# Designing an antibody against arsenate reductase

A lysine projects from a helix of arsenate reductase into a cluster of aspartates and leucines drawn from both chains of the starting antibody. Around it, charged side chains border a small hydrophobic patch.

Target sequence: MKPVIFHNAKCQKSRNGLQYIKDKKIEPEVIEYLKDKPFTVQSLKEIVKKLGVKPFEIVRTQEADYKKIYKGKIFSDDQWINILIENPRLIRRPIIVVGDKAIFGDILEHIDTLL

Starting antibody Fv: VH: QVQLPESGPRLVKPSETLSLTCSVSGESITSSNRLWTWIRQHPGKGLEWIGNILAFGNADYSPSLKTRLTISIDTSKNQFYLRLNSATAADTAVYYCARDGRLRADGSDGFSVIDVWGQGTTVTVSS VL: DIVMTQSPLSLPVTPGEPASISCRSSQSLVEDDEYSRLDWYLQKPGQSPQLLIYLASNRFSGVPDRFSGSGSGTYFTLKISRVEAEDVGVYYCMQDLDLPLTFGQGTKVEIK

Predicted starting complex, target first:
Amino acid sequence: MKPVIFHNAKCQKSRNGLQYIKDKKIEPEVIEYLKDKPFTVQSLKEIVKKLGVKPFEIVRTQEADYKKIYKGKIFSDDQWINILIENPRLIRRPIIVVGDKAIFGDILEHIDTLL
Amino acid sequence: QVQLPESGPRLVKPSETLSLTCSVSGESITSSNRLWTWIRQHPGKGLEWIGNILAFGNADYSPSLKTRLTISIDTSKNQFYLRLNSATAADTAVYYCARDGRLRADGSDGFSVIDVWGQGTTVTVSS
Amino acid sequence: DIVMTQSPLSLPVTPGEPASISCRSSQSLVEDDEYSRLDWYLQKPGQSPQLLIYLASNRFSGVPDRFSGSGSGTYFTLKISRVEAEDVGVYYCMQDLDLPLTFGQGTKVEIK
């Protein structure tokens, strides 16, 4: 199956993940999620399920908007999904999806488990 | 077009509670995960952030005001509120409500920035 | 709290001439994604503040291109390439990195 990478070209970890896939002679579908706005509630729930995590585990807690708006507060899983739809910069990147599986592509060796 | 008129008593006696309402028009206060903000401007001085609230009811307060301050929201009335207890002359100011937008940089959306202000209402704390 | 310091505090200008306002922060406003969380507001006489520039250099919708912002880290500049009479008012920088949000003291721009 063709990999899909949710990519941010300004992020070194995301660039490294994309290049790692390309170095294996694989052409992934690249989605620049901060520009294309690909996520719906349903599609993001599916990605979180494929990752095998809770929605909060995909949150970048180092972001200024996390610290300014959401830090120290409690939200349900459904609330986090909606927050992330409206604040896609808070989503950990890159995310790599192949079929029914997904991983975070910031640890390059983990990409091998998916390919 | 979004408008944020402030309302409430313009004169407050010392030790009493300063209470203001921001009435949101042109958008639903619940239609997004926006920050709804209070800011004040002292006579002859600059701007001071007071606090903010999410539609979920979660609030943040300026540390200097936190012990006297409550910010609340009523989504059914499309309003949010400022309550500042034990008012003193130092609380005399123009009070603004404000809203964060989701603004774009480098072709990317999602930056939370104050982009809409109310008209402001002057509150005087005096005997 | 992050302290914001503007210079000058008063700026008399001649229409048609450039103007420049500086803003310094007590700590870096750069977050991991390389954006500086510094915004500029104009408060015209008798009006509420209005957003001019966000994230140091991005003009808000409807702001004329004679306004530009630059800088990163701890030092920022707002420039007006050719001042017009409608540009008078008080200019504020604000840091948008950490709570409490804090403003500079303001720079009053007025016609000579």
């Amino acid at each position: 199956m063709k990999p899909v990478i949710f990519h941010n070209a300004k992020c070194q970890k995301s660039r490294n993940g994309l290049q790692y896939i390309k170095d294996k002679k694989i052409e992934p579908e690249v989605i620049e999620y901060l520009k294309d706005k690909p996520f719906t509630v349903q599609s993001l729930k599916e990605i979180v399920k494929k990752l095998g995590v809770k929605p909060f585990e995909i949150v970048r807690t180092q972001e200024a908007d996390y610290k300014k708006i959401y830090k120290g507060k409690i939200f349900s899983d459904d609330q986090w999904i909606n927050i992330l739809i409206e604040n896609p910069r808070l989503i950990r990147r890159p995310i790599i999806v192949v079929g029914d599986k997904a991983i975070f592509g910031d640890i390059l060796e983990h990409i091998d488990t998916l390919l | 077009q979004v408008q944020l008129p402030e309302s409430g008593p313009r004169l407050v006696k010392p030790s009493e509670t300063l209470s203001l309402t921001c009435s949101v028009s042109g958008e639903s206060i619940t239609s997004s995960n926006r920050l709804w903000t209070w800011i004040r401007q002292h006579p002859g001085k600059g701007l001071e952030w007071i606090g903010n609230i999410l539609a979920f009811g979660n609030a943040d307060y300026s540390p200097s005001l936190k012990t006297r301050l409550t910010i609340s929201i009523d989504t059914s009335k499309n309003q949010f509120y400022l309550r500042l207890n034990s008012a003193t002359a130092a609380d005399t100011a123009v009070y603004y409500c404000a809203r964060d937008g989701r603004l774009r940089a480098d072709g990317s959306d999602g930056f939370s920035v104050i982009d809409v202000w109310g008209q402001g209402t002057t509150v005087t704390v005096s005997s | 709290d992050i302290v914001m310091t503007q210079s000058p505090l008063s700026l008399p200008v001649t229409p048609g001439e450039p103007a420049s306002i500086s803003c310094r922060s007590s700590q870096s406003l750069v977050e991991d994604d390389e954006y500086s969380r510094l915004d500029w507001y104009l408060q015209k006489p008798g009006q509420s503040p209005q957003l001019l520039i966000y994230l140091a250099s991005n003009r808000f919708s409807g702001v004329p291109d004679r306004f530009s912002g630059s800088g990163s880290g701890t030092y920022f500049t707002l420039k007006i390439s050719r001042v017009e009479a409608e540009d008078v008012g008080v200019y504020y920088c604000m840091q948008d990195l950490d709570l409490p949000l804090t403003f500079g003291q303001g720079t009053k721009v007025e016609i000579k």

All structures here are modeled, so every effect on binding is a prediction rather than a measurement. Antibody residues are marked HC (heavy chain) or LC (light chain), and unmarked residues belong to the target, whose central lysine is Lys68. Numbering is sequential along each chain.

## 1. HC Gly107Gln

The starting antibody is the first running best. In its CDR-H3 loop, HC Gly107 grazes Leu34 and Lys35. With glutamine there, predicted binding is weaker. The new side chain finds no steady partner, and nearby HC Asp109 loses its salt bridge to Lys37. Glycine may allow a loop shape that larger residues resist.

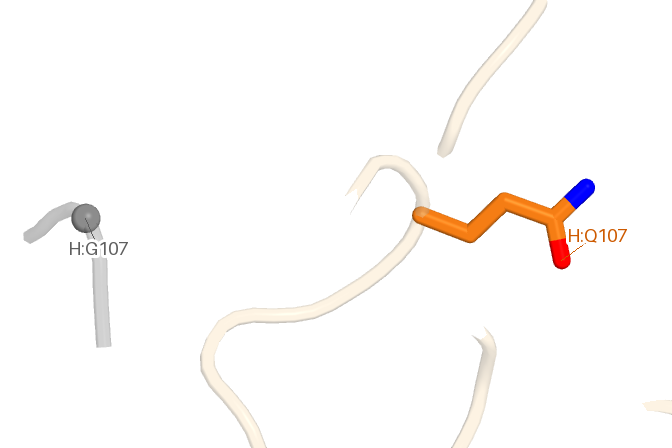
HC Gly107Gln, with the old binder overlaid on the new pose, has its old side chain gray and its new one orange, while target residues, blue in the close-ups, are too distant to appear. Only one of the repeated predictions is pictured each time, with dashes for its possible hydrogen bonds; the text goes by what most predictions agree on, which may be fewer bonds.

## 2. HC Ser112Arg

HC Ser112, also in CDR-H3, makes backbone hydrogen bonds with Asp65 and Lys68. Changing it to arginine is expected to reduce affinity. Arginine rests against Ile69 and hydrogen-bonds to Asn87, but the backbone bonds disappear, as do the salt bridges from HC Asp100 to Lys68 and HC Asp106 to Lys10. Its bulk probably displaces the loop.

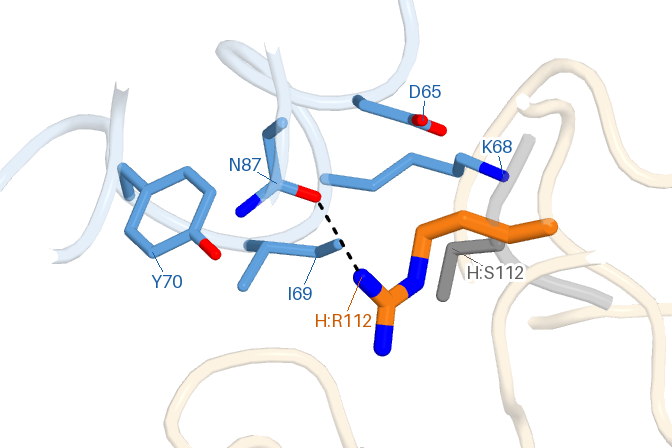
HC Ser112Arg is shown with Asp65, Lys68, Ile69 and Asn87.

## 3. HC Asp100Leu and HC Gly107Ala

HC Asp100 in CDR-H3 forms a salt bridge with Lys68, while HC Gly107 skims Leu34 and Lys35. This design is strongly disfavored by the calculation. Leucine makes no lasting contact, and alanine adds nothing. Lost charge pairing or a stiffer loop could be responsible, but the two changes cannot be separated.

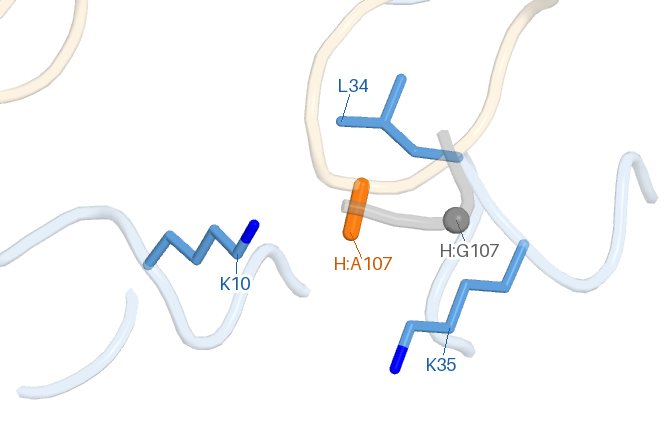
HC Gly107Ala appears near Lys10, Leu34 and Lys35, with the old binder overlaid on the new pose.

## 4. HC Ser32Gln and HC Leu54Thr

HC Ser32 in CDR-H1 just reaches Glu86, and HC Leu54 in CDR-H2 covers the hydrophobic patch of Ile69, Tyr70 and Phe75. Predicted binding stays about the same. Glutamine settles against Glu86, whereas threonine keeps only a faint contact with Ile69. A gain may offset a loss, and neither change is kept.

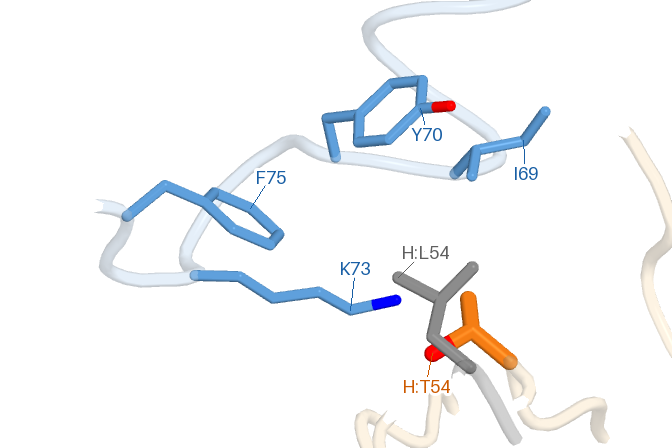
HC Leu54Thr is shown beside Ile69, Tyr70, Lys73 and Phe75.

## 5. HC Gly110Trp and HC Ser112Gln

HC Gly110 in CDR-H3 brushes Asp65, Asn87 and Arg89, near the backbone bonds of HC Ser112 with Asp65 and Lys68. Together, the changes are expected to reduce affinity sharply. Glutamine preserves those bonds and leans on Asp65 and Ile69, but tryptophan hardly engages the target. HC Asp100 and HC Asp109 lose their original salt bridges, suggesting that the added bulk rearranges the loop.

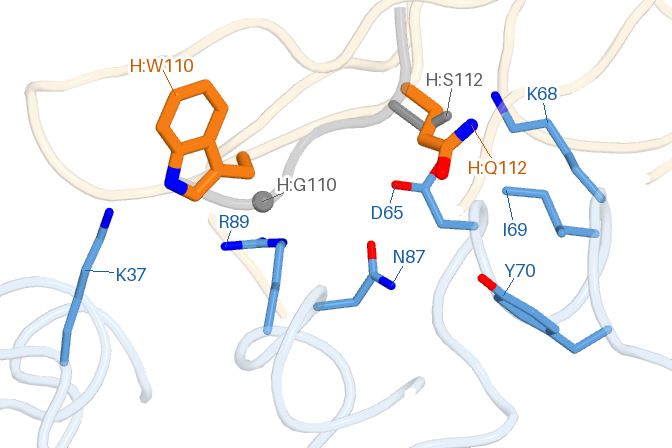
HC Gly110Trp and HC Ser112Gln appear with Asp65, Lys68, Ile69, Asn87 and Arg89.

## 6. HC Arg102Ser and HC Ser112Arg

HC Arg102 in CDR-H3 hydrogen-bonds to Asn87, and HC Ser112 to Asp65 and Lys68. The pair of changes is predicted to be harmless, though it is not carried forward. HC Arg112 contacts Asp65 and Ile69 and takes over the bond to Asn87, while HC Ser102 only grazes Glu86. Comparison with design 2 suggests that removing one arginine relieves crowding or repulsion around the other.

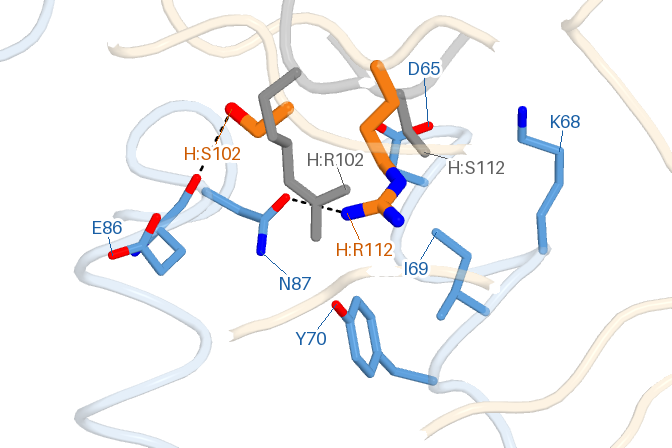
HC Arg102Ser and HC Ser112Arg are drawn with Asp65, Ile69, Glu86 and Asn87.

## 7. HC Ser108Thr and LC Leu99Asp

HC Ser108 in CDR-H3 sits against Leu34, and LC Leu99 in CDR-L3 against Lys68. This design underperforms in silico. Threonine keeps Leu34 and adds a hydrogen bond to Arg89, but aspartate scarcely reaches Lys68, and LC Arg37 loses its salt bridge to Asp65. Lysine's long hydrocarbon stem may suit leucine better than another charge, although neither change is tested alone.

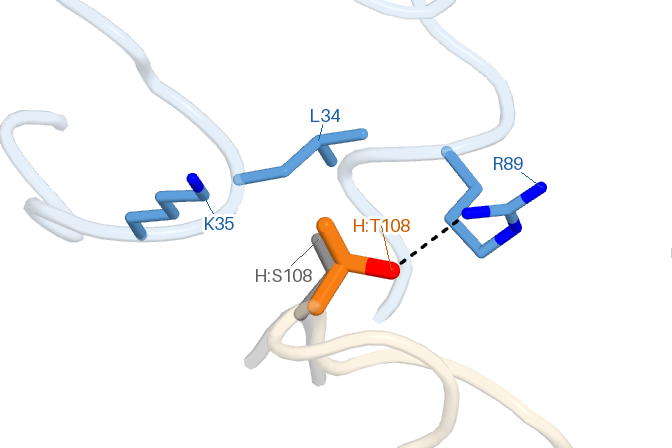
HC Ser108Thr is shown with Leu34, Lys35 and Arg89.

## 8. HC Ser112Trp

Tryptophan replaces HC Ser112, the backbone partner of Asp65 and Lys68. The change is predicted to be harmful. The new residue lies against Asp65 and Ile69 without those hydrogen bonds, while HC Leu35 loses Ile69 and HC Leu54 loses Tyr70. The large ring seems to gain contact at its neighbors' expense.

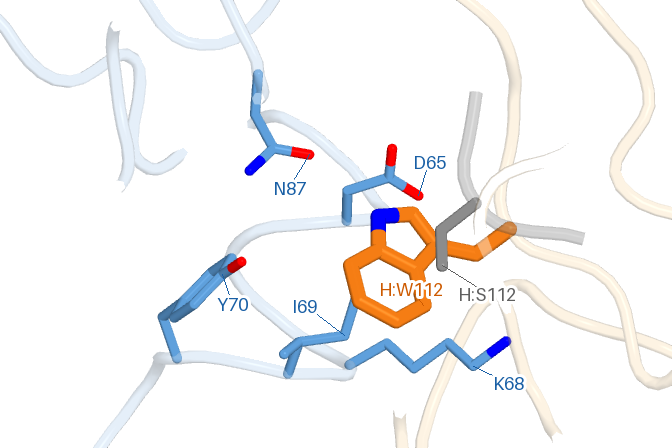
HC Ser112Trp appears among Asp65, Lys68, Ile69 and Tyr70.

## 9. HC Ser32Thr and HC Asn33Gly

In CDR-H1, HC Ser32 lightly contacts Glu86, while HC Asn33 rests on it and hydrogen-bonds to it. Expected affinity is essentially unchanged, and the running best stands. Threonine now presses against Glu86, and glycine has no steady contact. New hydrogen bonds elsewhere, including one from HC Gly110 to Arg89, may compensate.

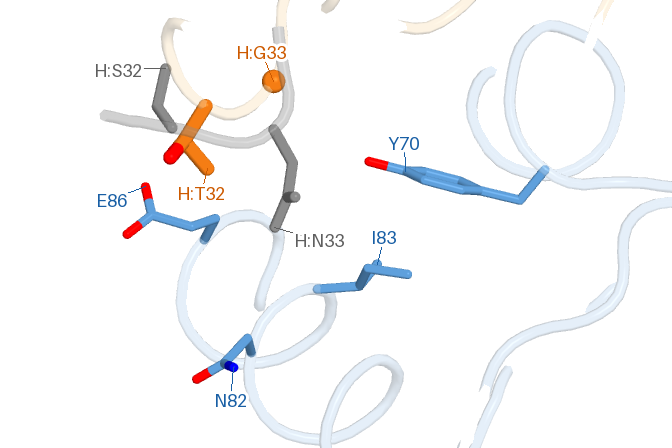
HC Ser32Thr and HC Asn33Gly are drawn with Tyr70, Asn82, Ile83 and Glu86.

## 10. HC Asn58Asp and LC Glu31His

HC Asn58 in CDR-H2 contacts Lys73 and Phe75. LC Glu31 in CDR-L1 bonds to the Ala64 backbone but lies near the like-charged Glu63. The calculation finds little difference, so neither change is kept. Aspartate retains only Lys73, while histidine contacts Glu63 and Ala64 and hydrogen-bonds to Lys67 and the Gln62 backbone. Losses elsewhere, including the bond from HC Ser112 to Asp65, may cancel these gains.

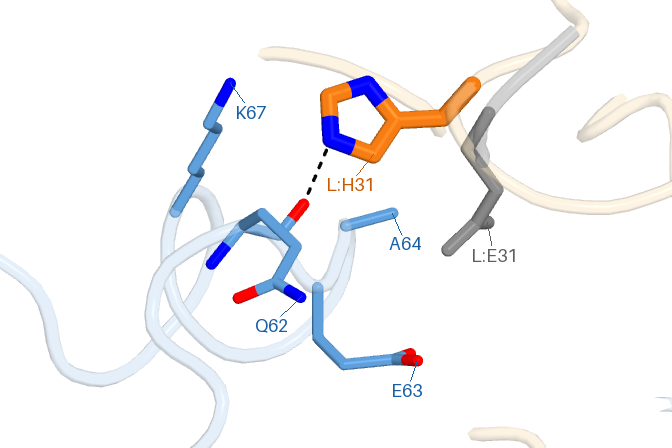
LC Glu31His is shown with Gln62, Glu63, Ala64 and Lys67.

## 11. HC Asn58Ala and LC Leu97Asp

HC Asn58 lies against Lys73 and Phe75, and LC Leu97 in CDR-L3 only skims Ala64. Predicted binding is stronger, and this design becomes the running best. Alanine keeps the Lys73 contact. Aspartate forms a salt bridge and a backbone hydrogen bond with Lys67, which LC Asp98 now touches too. Engaging this lysine plausibly outweighs the loss of the HC Asp100 bridge to Lys68, though alanine may also contribute.

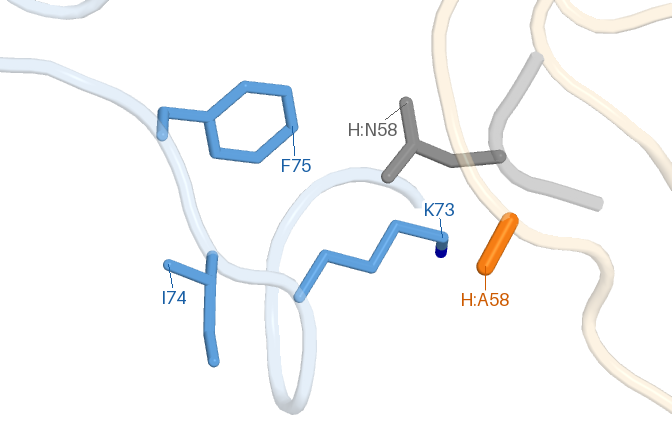
HC Asn58Ala appears beside Lys73, Ile74 and Phe75.

## 12. HC Asp109Gly

In the new running best, HC Asp109 of CDR-H3 has a salt bridge to Lys37 and a backbone hydrogen bond to Arg89. The change to glycine is expected to enhance affinity and is carried forward. Glycine merely brushes Leu34, Pro88 and Arg89, so its own contacts do not explain the gain. However, HC Ser108 picks up a backbone bond to Arg89, LC Asp33 bonds to Asn8, and LC Tyr35 bonds to Lys10 as HC Asp106 lets go. A more flexible loop may let the light chain settle better.

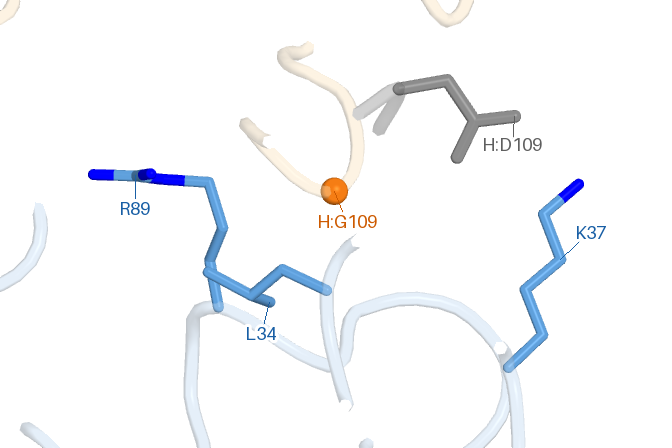
HC Asp109Gly is shown with Leu34, Lys37 and Arg89.

## 13. HC Ser32His and LC Leu101His

HC Ser32 has only a light contact with Glu86, as LC Leu101 in CDR-L3 now does with Lys68. The histidines are disfavored by the calculation. HC His32 gains nothing, and although LC His101 presses on Lys68, LC Asp97 and LC Asp98 lose hold of Lys67. The ring may shift CDR-L3, but its effect is not isolated.

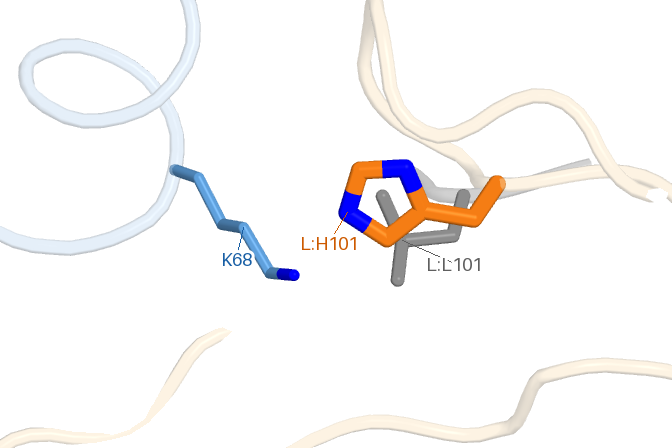
LC Leu101His is drawn next to Lys68.

## 14. HC Phe56Trp

HC Phe56 in CDR-H2 rests against Phe75. Tryptophan is predicted to be harmless but no better, so phenylalanine stays. The larger ring meets the same partner and alters no other contact, which suggests that either aromatic residue can cover this spot.

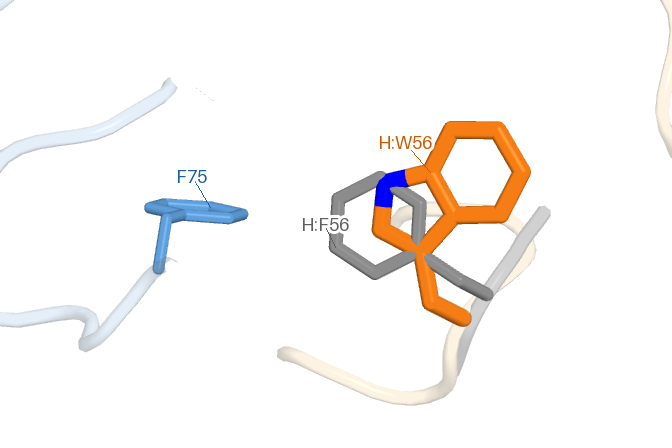
HC Phe56Trp is shown beside Phe75.

## 15. HC Leu54Val and HC Ser112Arg

HC Leu54 now contacts Ile69, and HC Ser112 retains its backbone bonds with Asp65 and Lys68. The design underperforms the running best in silico. The shorter valine hardly reaches Ile69. Arginine contacts Ile69 and forms a salt bridge with Asp65, yet gives up the backbone bonds. With HC Arg102 still present, crowding may again contribute, as may the looser hydrophobic fit.

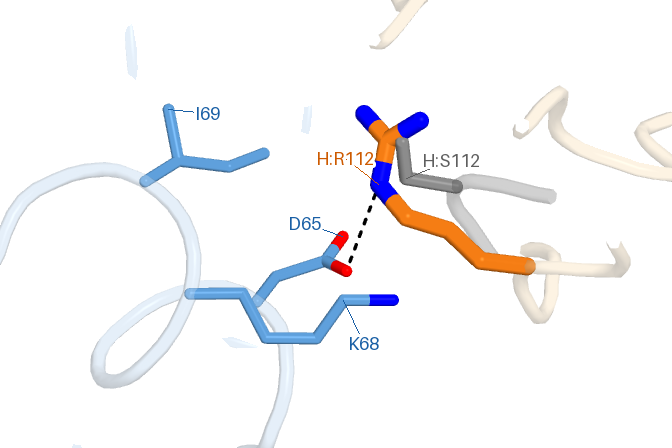
HC Ser112Arg appears with Asp65, Lys68 and Ile69.

## 16. LC Leu101Tyr

Tyrosine replaces LC Leu101, which just grazes Lys68. Predicted binding is much weaker. Tyrosine lies against the lysine and HC Leu54 regains Tyr70 and Phe75, but hydrogen bonds from HC Arg102 to Asn87 and LC Glu31 to Ala64 are lost. As with histidine, a ring here may shift the antibody's seating, though the contacts do not explain so large a drop.

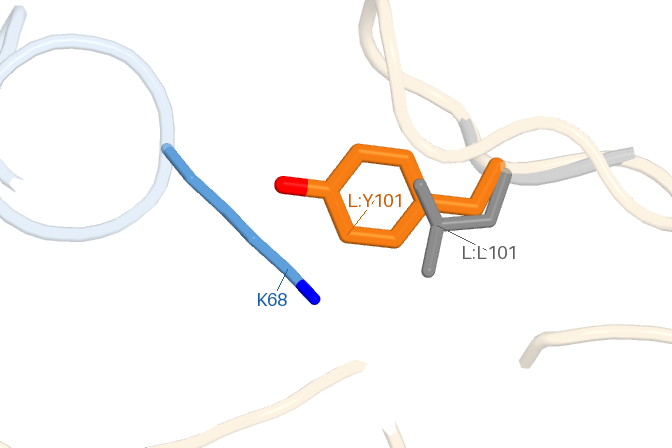
LC Leu101Tyr is shown with Lys68, the old binder being overlaid on the new pose.

## The best design and what the target wants

Design 12 is the overall best, carrying HC Asn58Ala, HC Asp109Gly and LC Leu97Asp. Its predicted binding is much stronger than that of the starting antibody, and its interface is modeled with confidence.

Final sequence: VH: QVQLPESGPRLVKPSETLSLTCSVSGESITSSNRLWTWIRQHPGKGLEWIGNILAFGAADYSPSLKTRLTISIDTSKNQFYLRLNSATAADTAVYYCARDGRLRADGSGGFSVIDVWGQGTTVTVSS VL: DIVMTQSPLSLPVTPGEPASISCRSSQSLVEDDEYSRLDWYLQKPGQSPQLLIYLASNRFSGVPDRFSGSGSGTYFTLKISRVEAEDVGVYYCMQDDDLPLTFGQGTKVEIK

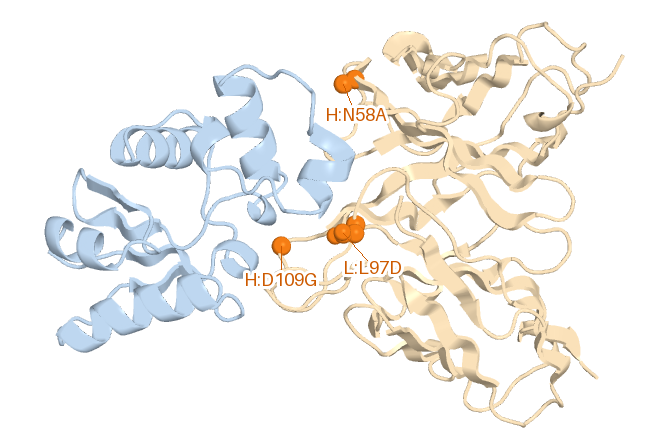
The final complex shows the target in pale blue and the binder in pale orange, with side chains that differ from the start as orange spheres.

The predictions favor aspartates that reach the target's basic residues: LC Asp96 for Lys68, LC Asp97 for Lys67, LC Asp32 and LC Asp33 for the cluster of Arg60, Arg89 and Arg93, and HC Asp60 for Lys73. Other polar partners complete the pattern, with LC Arg37 pairing with Asp65, LC Tyr35 bonding to Lys10, and HC Asn33 and HC Arg102 bonding to Glu86 and Asn87.

Nonpolar contact in the favored model comes from HC Leu35 and HC Leu54 on Ile69, an aromatic ring at HC 56 on Phe75, HC Phe111 on Arg89, and LC Leu99 on Lys68.

In CDR-H3, the predictions favor small residues at several positions: glycine at HC 107 and HC 109, and serine at HC 112. They argue against bulk at HC 112 while HC Arg102 is present, and against rings at LC 101. They also caution against judging a residue by its own contacts, since a new contact can come at its neighbors' expense and even a salt bridge can be worth giving up.